# Substitutions in a nanobody designed against TagF

The target was TagF, a type VI secretion system-associated protein from Pseudomonadota.

Target sequence: MSMVAPIFQAETAVGWYGKIPAAGDFVMRQLPYPLLRAWERWMQSGLNALRQQGAQMLSQHYAVAPAWNFLLPAGLGCDAVQLGCLAPSHDRVGRHYPLAAILGVPPAEFDNALLEGAAPFYRQVGEAILGAVRQGLSVEQLSDRLAAVPGDWRGRPPRGGAGDILAVLEPGAGDQGLAWPELSLSFDARGATGFWWTHQGDGAPLQTHTHNGEPDDALFARLFGPQRGDVS

Starting nanobody (VHH), 120 residues: QVQLQESGGGLVQAGGSLRLSCAASGSTSNIILTDWDRQAPGKQRELVATILSDGTTEYADSVKGRFTISRDNAKNTVYLQMNSLKPEDTAVYYCNAFKEIARYIIVRYWGQGTQVTVSS

Backbone model:
Amino acid sequence: MSMVAPIFQAETAVGWYGKIPAAGDFVMRQLPYPLLRAWERWMQSGLNALRQQGAQMLSQHYAVAPAWNFLLPAGLGCDAVQLGCLAPSHDRVGRHYPLAAILGVPPAEFDNALLEGAAPFYRQVGEAILGAVRQGLSVEQLSDRLAAVPGDWRGRPPRGGAGDILAVLEPGAGDQGLAWPELSLSFDARGATGFWWTHQGDGAPLQTHTHNGEPDDALFARLFGPQRGDVS
Amino acid sequence: QVQLQESGGGLVQAGGSLRLSCAASGSTSNIILTDWDRQAPGKQRELVATILSDGTTEYADSVKGRFTISRDNAKNTVYLQMNSLKPEDTAVYYCNAFKEIARYIIVRYWGQGTQVTVSS
Repeated sequence: MSMVAPIFQAETAVGWYGKIPAAGDFVMRQLPYPLLRAWERWMQSGLNALRQQGAQMLSQHYAVAPAWNFLLPAGLGCDAVQLGCLAPSHDRVGRHYPLAAILGVPPAEFDNALLEGAAPFYRQVGEAILGAVRQGLSVEQLSDRLAAVPGDWRGRPPRGGAGDILAVLEPGAGDQGLAWPELSLSFDARGATGFWWTHQGDGAPLQTHTHNGEPDDALFARLFGPQRGDVS
Repeated sequence: QVQLQESGGGLVQAGGSLRLSCAASGSTSNIILTDWDRQAPGKQRELVATILSDGTTEYADSVKGRFTISRDNAKNTVYLQMNSLKPEDTAVYYCNAFKEIARYIIVRYWGQGTQVTVSS
């Protein structure tokens, strides 16, 4: 590891960073500083790289891109599994910059079974993010909505033994499935592969994408740049 | 409003040392962290070292054991001591800081950069 980072504690609140239309400056709350720095560097680098590809890249592609849910393994810039939502955004005067909401979970406290109850988390986080970006929520309103997102599903004990039949019988288990159903079988909290899929509450069609290693300019362009059909 | 002024760059032979300074002036309360970054020609800017408000330090693998970041609160100055310099350390070095200026509001400030050139 190139940086010595503190071990993350279990968190009950979602942290966030970026720009929102209701504010004139960058906004942030409850992100451990290693996460804040990693996201800021990636977002800055990716946005600058996209801007350099053409004068209208941000207005034609970034600004109309969907919000993306994410699930990132530990070790990609910090020692935490990261769950959340990332959306294209801008500040009060229209300067482009994304908004991210992030929950960090220590890998020792993460189990893929937790993903079976994660759909309400992603729905609520995405709704809060889009409220700030599309509906003009204030910083205080965004903060209140993210604080209201329950984090206690992470502490739920594992259900059953072999076969996992009791997890299927959980109230709302089928209704709580992620839009990407194979995700819980594929994710490795200590691996190198991050998982990204479009938030479904904004009308965007489902898109899925995996990325190996730390987020880079290519990932940013995949999420917010020209889509394959746009070029041809 | 924070102004960051870097100093201490220059030309040095491989194996030598330099100390960079980043003097902060203006409203310097509530600075969350200060970073040294560097950018070599044709490369992306990369993190070199961090000092957090609680004194915690972090280093890129490429400089660990050779570089030391420190802070003098009385002078509002962050230092980067660079020892055992290599030609690969040649870059423009940038100081930057995050400050919380109000509840929920952060601002990042950048210095203008200082050139370090390590000759072989």

The site spanned a TagF helix bearing Y33, R37, E40 and R41, a strand containing F26 and M28, and the adjoining loop residue D25. Numbering is sequential along each chain, not by an antibody scheme, and all substitutions were in the binder. Every structure and binding outcome here came from computation, not experiment.

## 1. F98L and I106K

The complex bearing F98L and I106K was predicted to be far looser than the starting complex. In CDR3, F98 had lain against target E40, while I106 had contacted target Y17, F26, M28 and L36 and formed a backbone hydrogen bond with F26. The mutant could not be placed reliably on TagF. A charged lysine plausibly suited that nonpolar patch poorly, although neither substitution was tested alone.

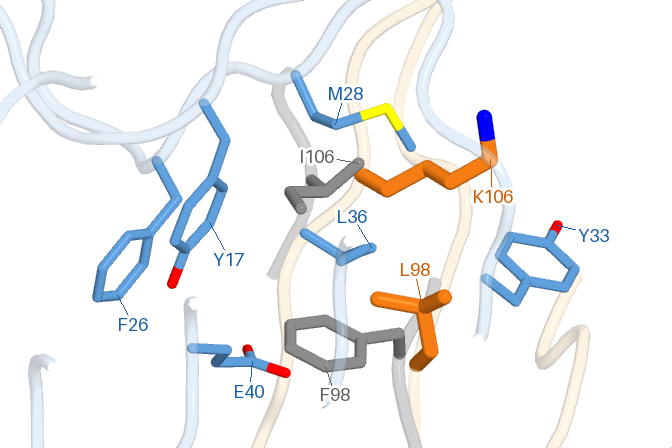
Close-up of I106K and F98L with target F26, M28, L36 and E40, showing old side chains in gray, new ones in orange and target residues in blue. Here and below, any dashes link polar atoms that lie close in one sampled model; the description keeps to bonds found in a majority of the models.

## 2. E58I and I106V

The E58I/I106V variant was predicted to bind far more tightly than the starting design. In CDR2, position 58 traded contact with target M3 and a salt bridge to R37 for nonpolar packing on P34. V106 kept the backbone bond and touched target F26 and M28, but no longer Y17 or L36.

The binder repositioned, with its D35 gaining a hydrogen bond to target Y33 and its D37 a salt bridge to target R37. The gain may have reflected this new fit. Both substitutions were carried forward.

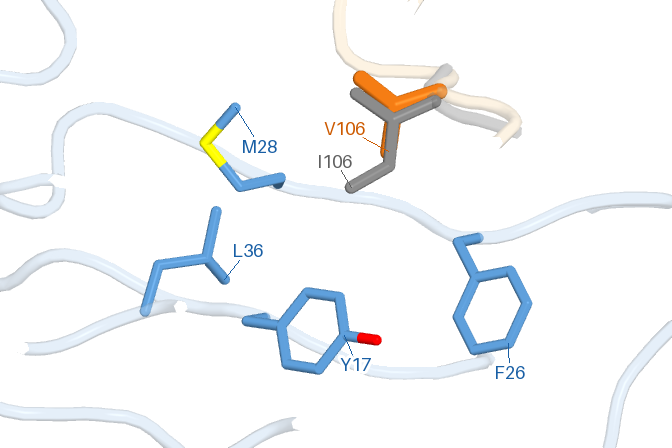
Close-up of I106V with target Y17, F26, M28 and L36.

## 3. V107R

When introduced into this binder, V107R improved predicted binding. The CDR3 valine had merely rested against target D25, whereas arginine formed a salt bridge with it. Giving that carboxylate a positive partner probably explained the gain, and V107R was kept.

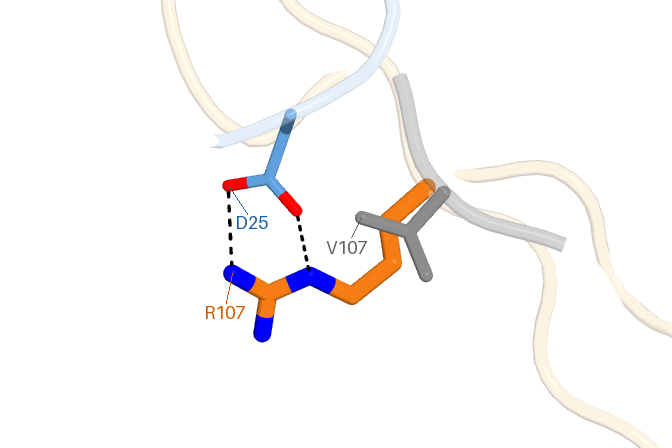
Close-up of V107R with target D25.

## 4. N30W

When N30W was modeled, the complex was strongly destabilized relative to the best design so far. Neither side chain at this CDR1 position touched TagF consistently. The binder nevertheless shifted, losing the packing of D35 and the hydrogen bond of R108 to target Y33. The bulky ring may have acted indirectly, but the contacts did not show how.

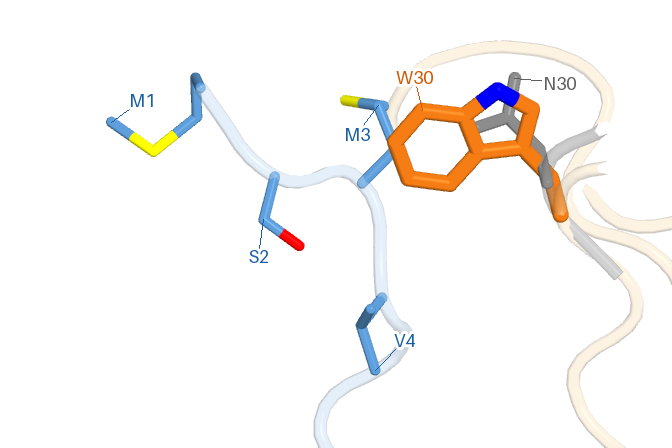
Close-up of N30W with target M1, S2, M3 and V4.

## 5. D35F and L52I

D35F and L52I probably left the binder holding TagF far less tightly than the best design so far. In CDR1, D35 had hydrogen-bonded to target Y33 and formed a salt bridge with R37; phenylalanine could do neither and only packed on R37. In CDR2, I52 reached target Y33 and P34, where leucine had made no stable contact. The binder also moved, and the lost polar bonds may have outweighed the added packing.

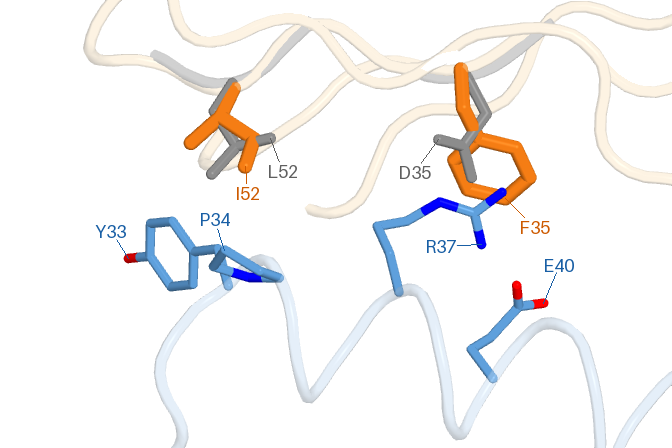
Close-up of D35F and L52I with target Y33, P34, R37 and E40, the old binder laid onto the new pose.

## 6. D35E

The complex bearing D35E was likely about as tight as that of the best design so far. Glutamate preserved the hydrogen bond and packing with target Y33 and the salt bridge to R37, suggesting that the carboxylate mattered more than side-chain length. D35 was retained.

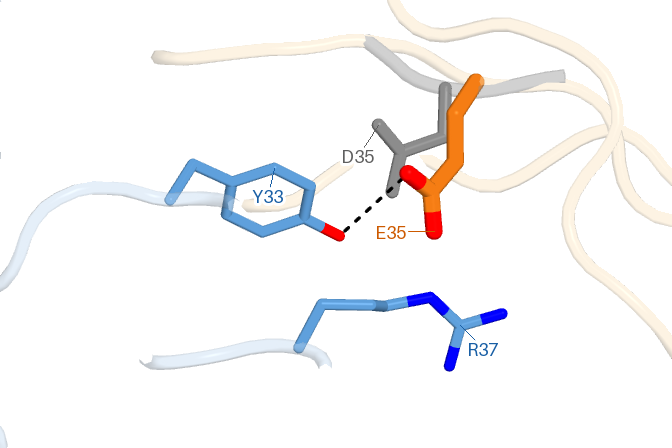
Close-up of D35E with target Y33 and R37.

## 7. D35N and I105S

The D35N/I105S variant was predicted to bind far less tightly than the best design so far. No dependable binding arrangement emerged. Asparagine removed the charge that had paired with target R37, and serine shortened a CDR3 side chain that had lain against target D25. The result fitted a need for an acid at position 35, but I105S could also have contributed.

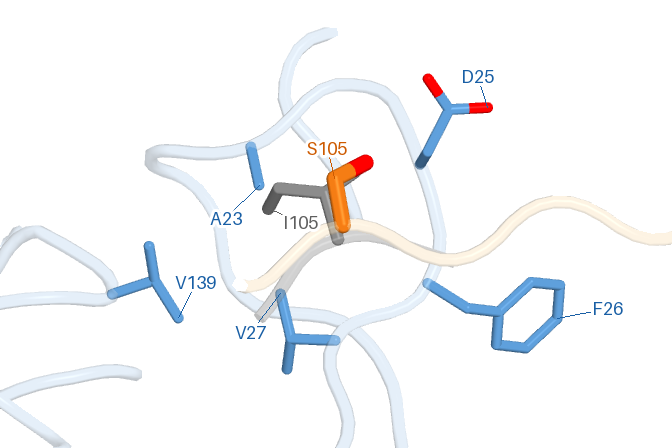
Close-up of I105S with target A23, D25, F26, V27 and V139, the variant laid onto the earlier design's pose.

## 8. R107D and R108G

Introducing R107D and R108G severely impaired predicted binding. These CDR3 arginines had formed salt bridges with target D25 and E40, respectively, and R108 had also hydrogen-bonded to Y33. Neither replacement maintained contact, and the binder shifted. Aspartate was probably repelled by target D25, while glycine had no side chain to offer E40.

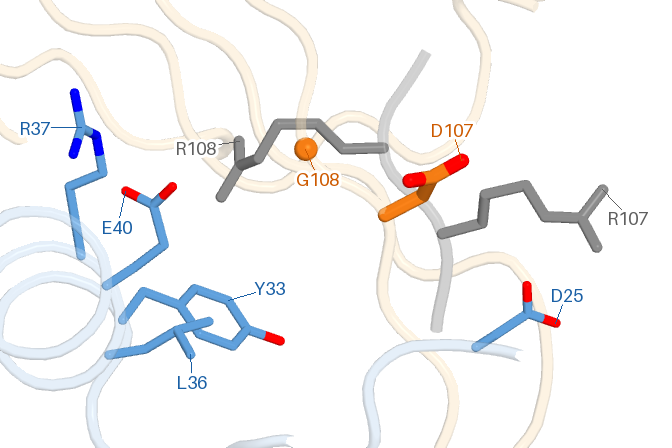
Close-up of R107D and R108G with target D25, Y33, R37 and E40.

## 9. L33A and F98L

When L33A and F98L were modeled, the complex was stabilized relative to the best design so far. In CDR1, A33 kept the leucine's contact with target Y33 but not with F8. Position 98, by then touching target F8, M28 and L36, switched to Y33, which binder L52 also engaged.

Smaller side chains may have let the binder settle around this tyrosine. Both were carried forward, and the tolerance of F98L here cast further suspicion on I106K in mutant 1.

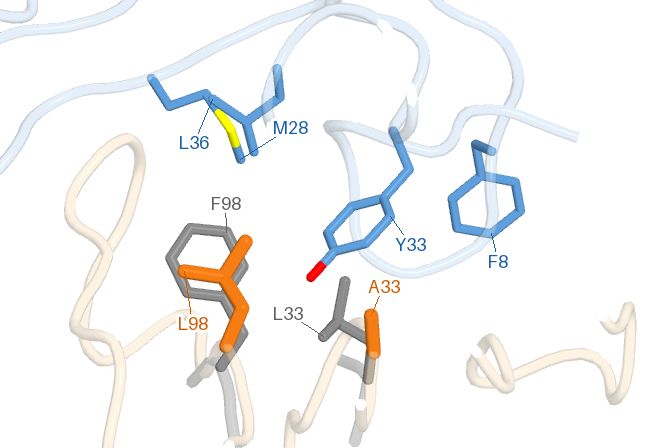
Close-up of L33A and F98L with target F8, M28, Y33 and L36.

## 10. I32L and L98G

I32L and L98G probably left binding far weaker than in the best design so far. Position 32 in CDR1 only grazed target M28 with either side chain. Glycine at 98 gave up most of the packing on target Y33, and framework Q44 lost its hydrogen bond to target R41. L98G seemed the likelier cause, since it removed a nonpolar contact and may have loosened CDR3.

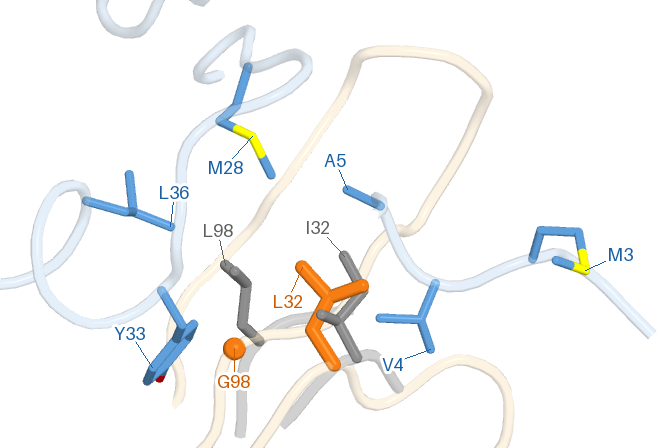
Close-up of I32L and L98G with target M28, Y33 and L36.

## 11. R108L

The complex bearing R108L was likely far looser than that of the best design so far. Leucine still touched target E40 but lost the salt bridge to it and the hydrogen bond to Y33. Binder R45 paired with E40 instead, while Q44 lost hold of target R41. The arginine's polar bonds thus appeared to be worth its proximity to the like-charged target R37.

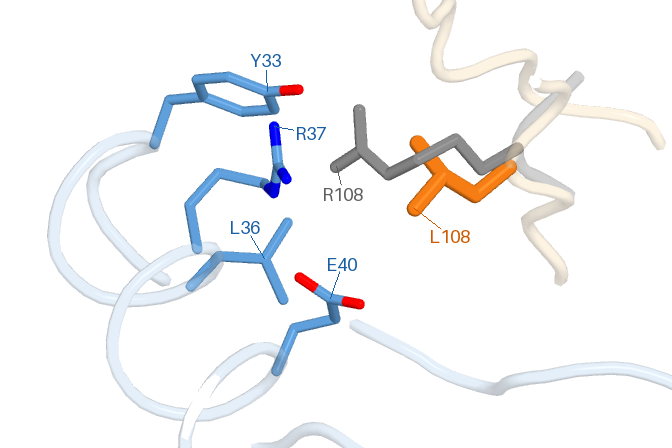
Close-up of R108L with target Y33, L36, R37 and E40.

## 12. I58Y

The I58Y variant was predicted to bind about as tightly as the best design so far. Tyrosine packed on target P34 as isoleucine had, suggesting that either surface suited the proline. New contacts from binder I32 and L52 to target F8 brought no evident benefit, and I58 was retained.

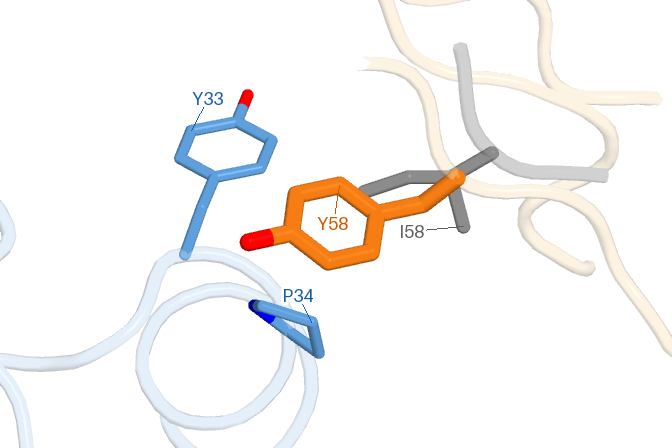
Close-up of I58Y with target Y33 and P34.

## 13. L98E and Y104W

When introduced together, L98E and Y104W impaired predicted binding. Position 98 lost its packing on target Y33 and placed a negative charge near E40. In CDR3, W104 kept the contacts with target W16, R29, V139 and S143 and the backbone bond to M28, and added E140, but lost the hydrogen bond to S143. Either the repulsion or the missing hydroxyl could have been responsible.

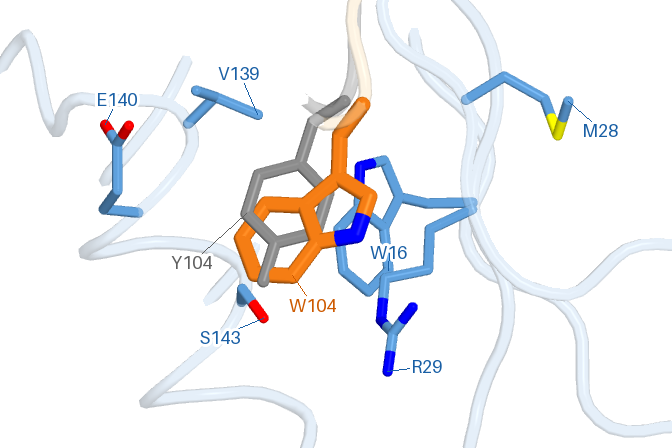
Close-up of Y104W with target W16, M28, R29, V139, E140 and S143.

## 14. V106I and R108Q

When V106I and R108Q were modeled, the complex was destabilized relative to the best design so far. I106 regained target Y17 while keeping F26 and M28. Neutral Q108 only brushed target R37 and E40, forming neither the salt bridge nor the Y33 hydrogen bond, and the binder shifted. Loss of the arginine was the likelier cause, given the result for R108L.

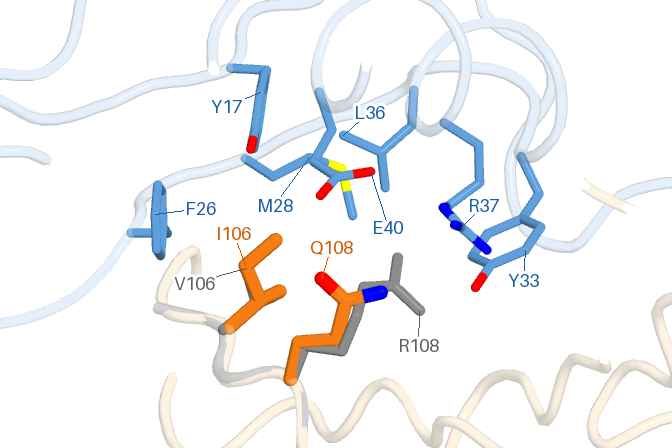
Close-up of V106I and R108Q with target Y17, F26, M28, Y33, R37 and E40.

## Final design

The best design overall was mutant 9, carrying L33A, E58I, F98L, I106V and V107R. Its interface was modeled with confidence, and it was predicted to bind far more tightly than the starting nanobody.

Final sequence: QVQLQESGGGLVQAGGSLRLSCAASGSTSNIIATDWDRQAPGKQRELVATILSDGTTIYADSVKGRFTISRDNAKNTVYLQMNSLKPEDTAVYYCNALKEIARYIVRRYWGQGTQVTVSS

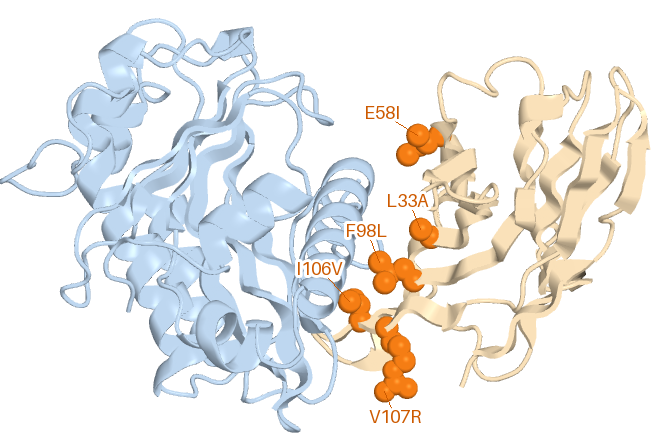
The whole final complex, with TagF in pale blue, the binder in pale orange and side chains that differ from the start as orange spheres.

## What TagF wants from a binder

The predictions favored complementary charges: arginine at binder position 107 for target D25, arginine at 108 for target E40 and Y33, and aspartate or glutamate at 35 for target R37 and Y33. They also favored the alanine and leucine pair at 33 and 98 around target Y33, and isoleucine or tyrosine at 58 against P34. Along the target strand, the preferred CDR3 made backbone bonds through nonpolar V106 and through Y104, which also hydrogen-bonded to target S143.

The results argued against removing the charge at binder position 108 or placing tryptophan at 30. Less certainly, because the evidence came from paired substitutions, they disfavored a neutral residue at 35, lysine at 106, an acid at 98 or 107, and glycine at 98.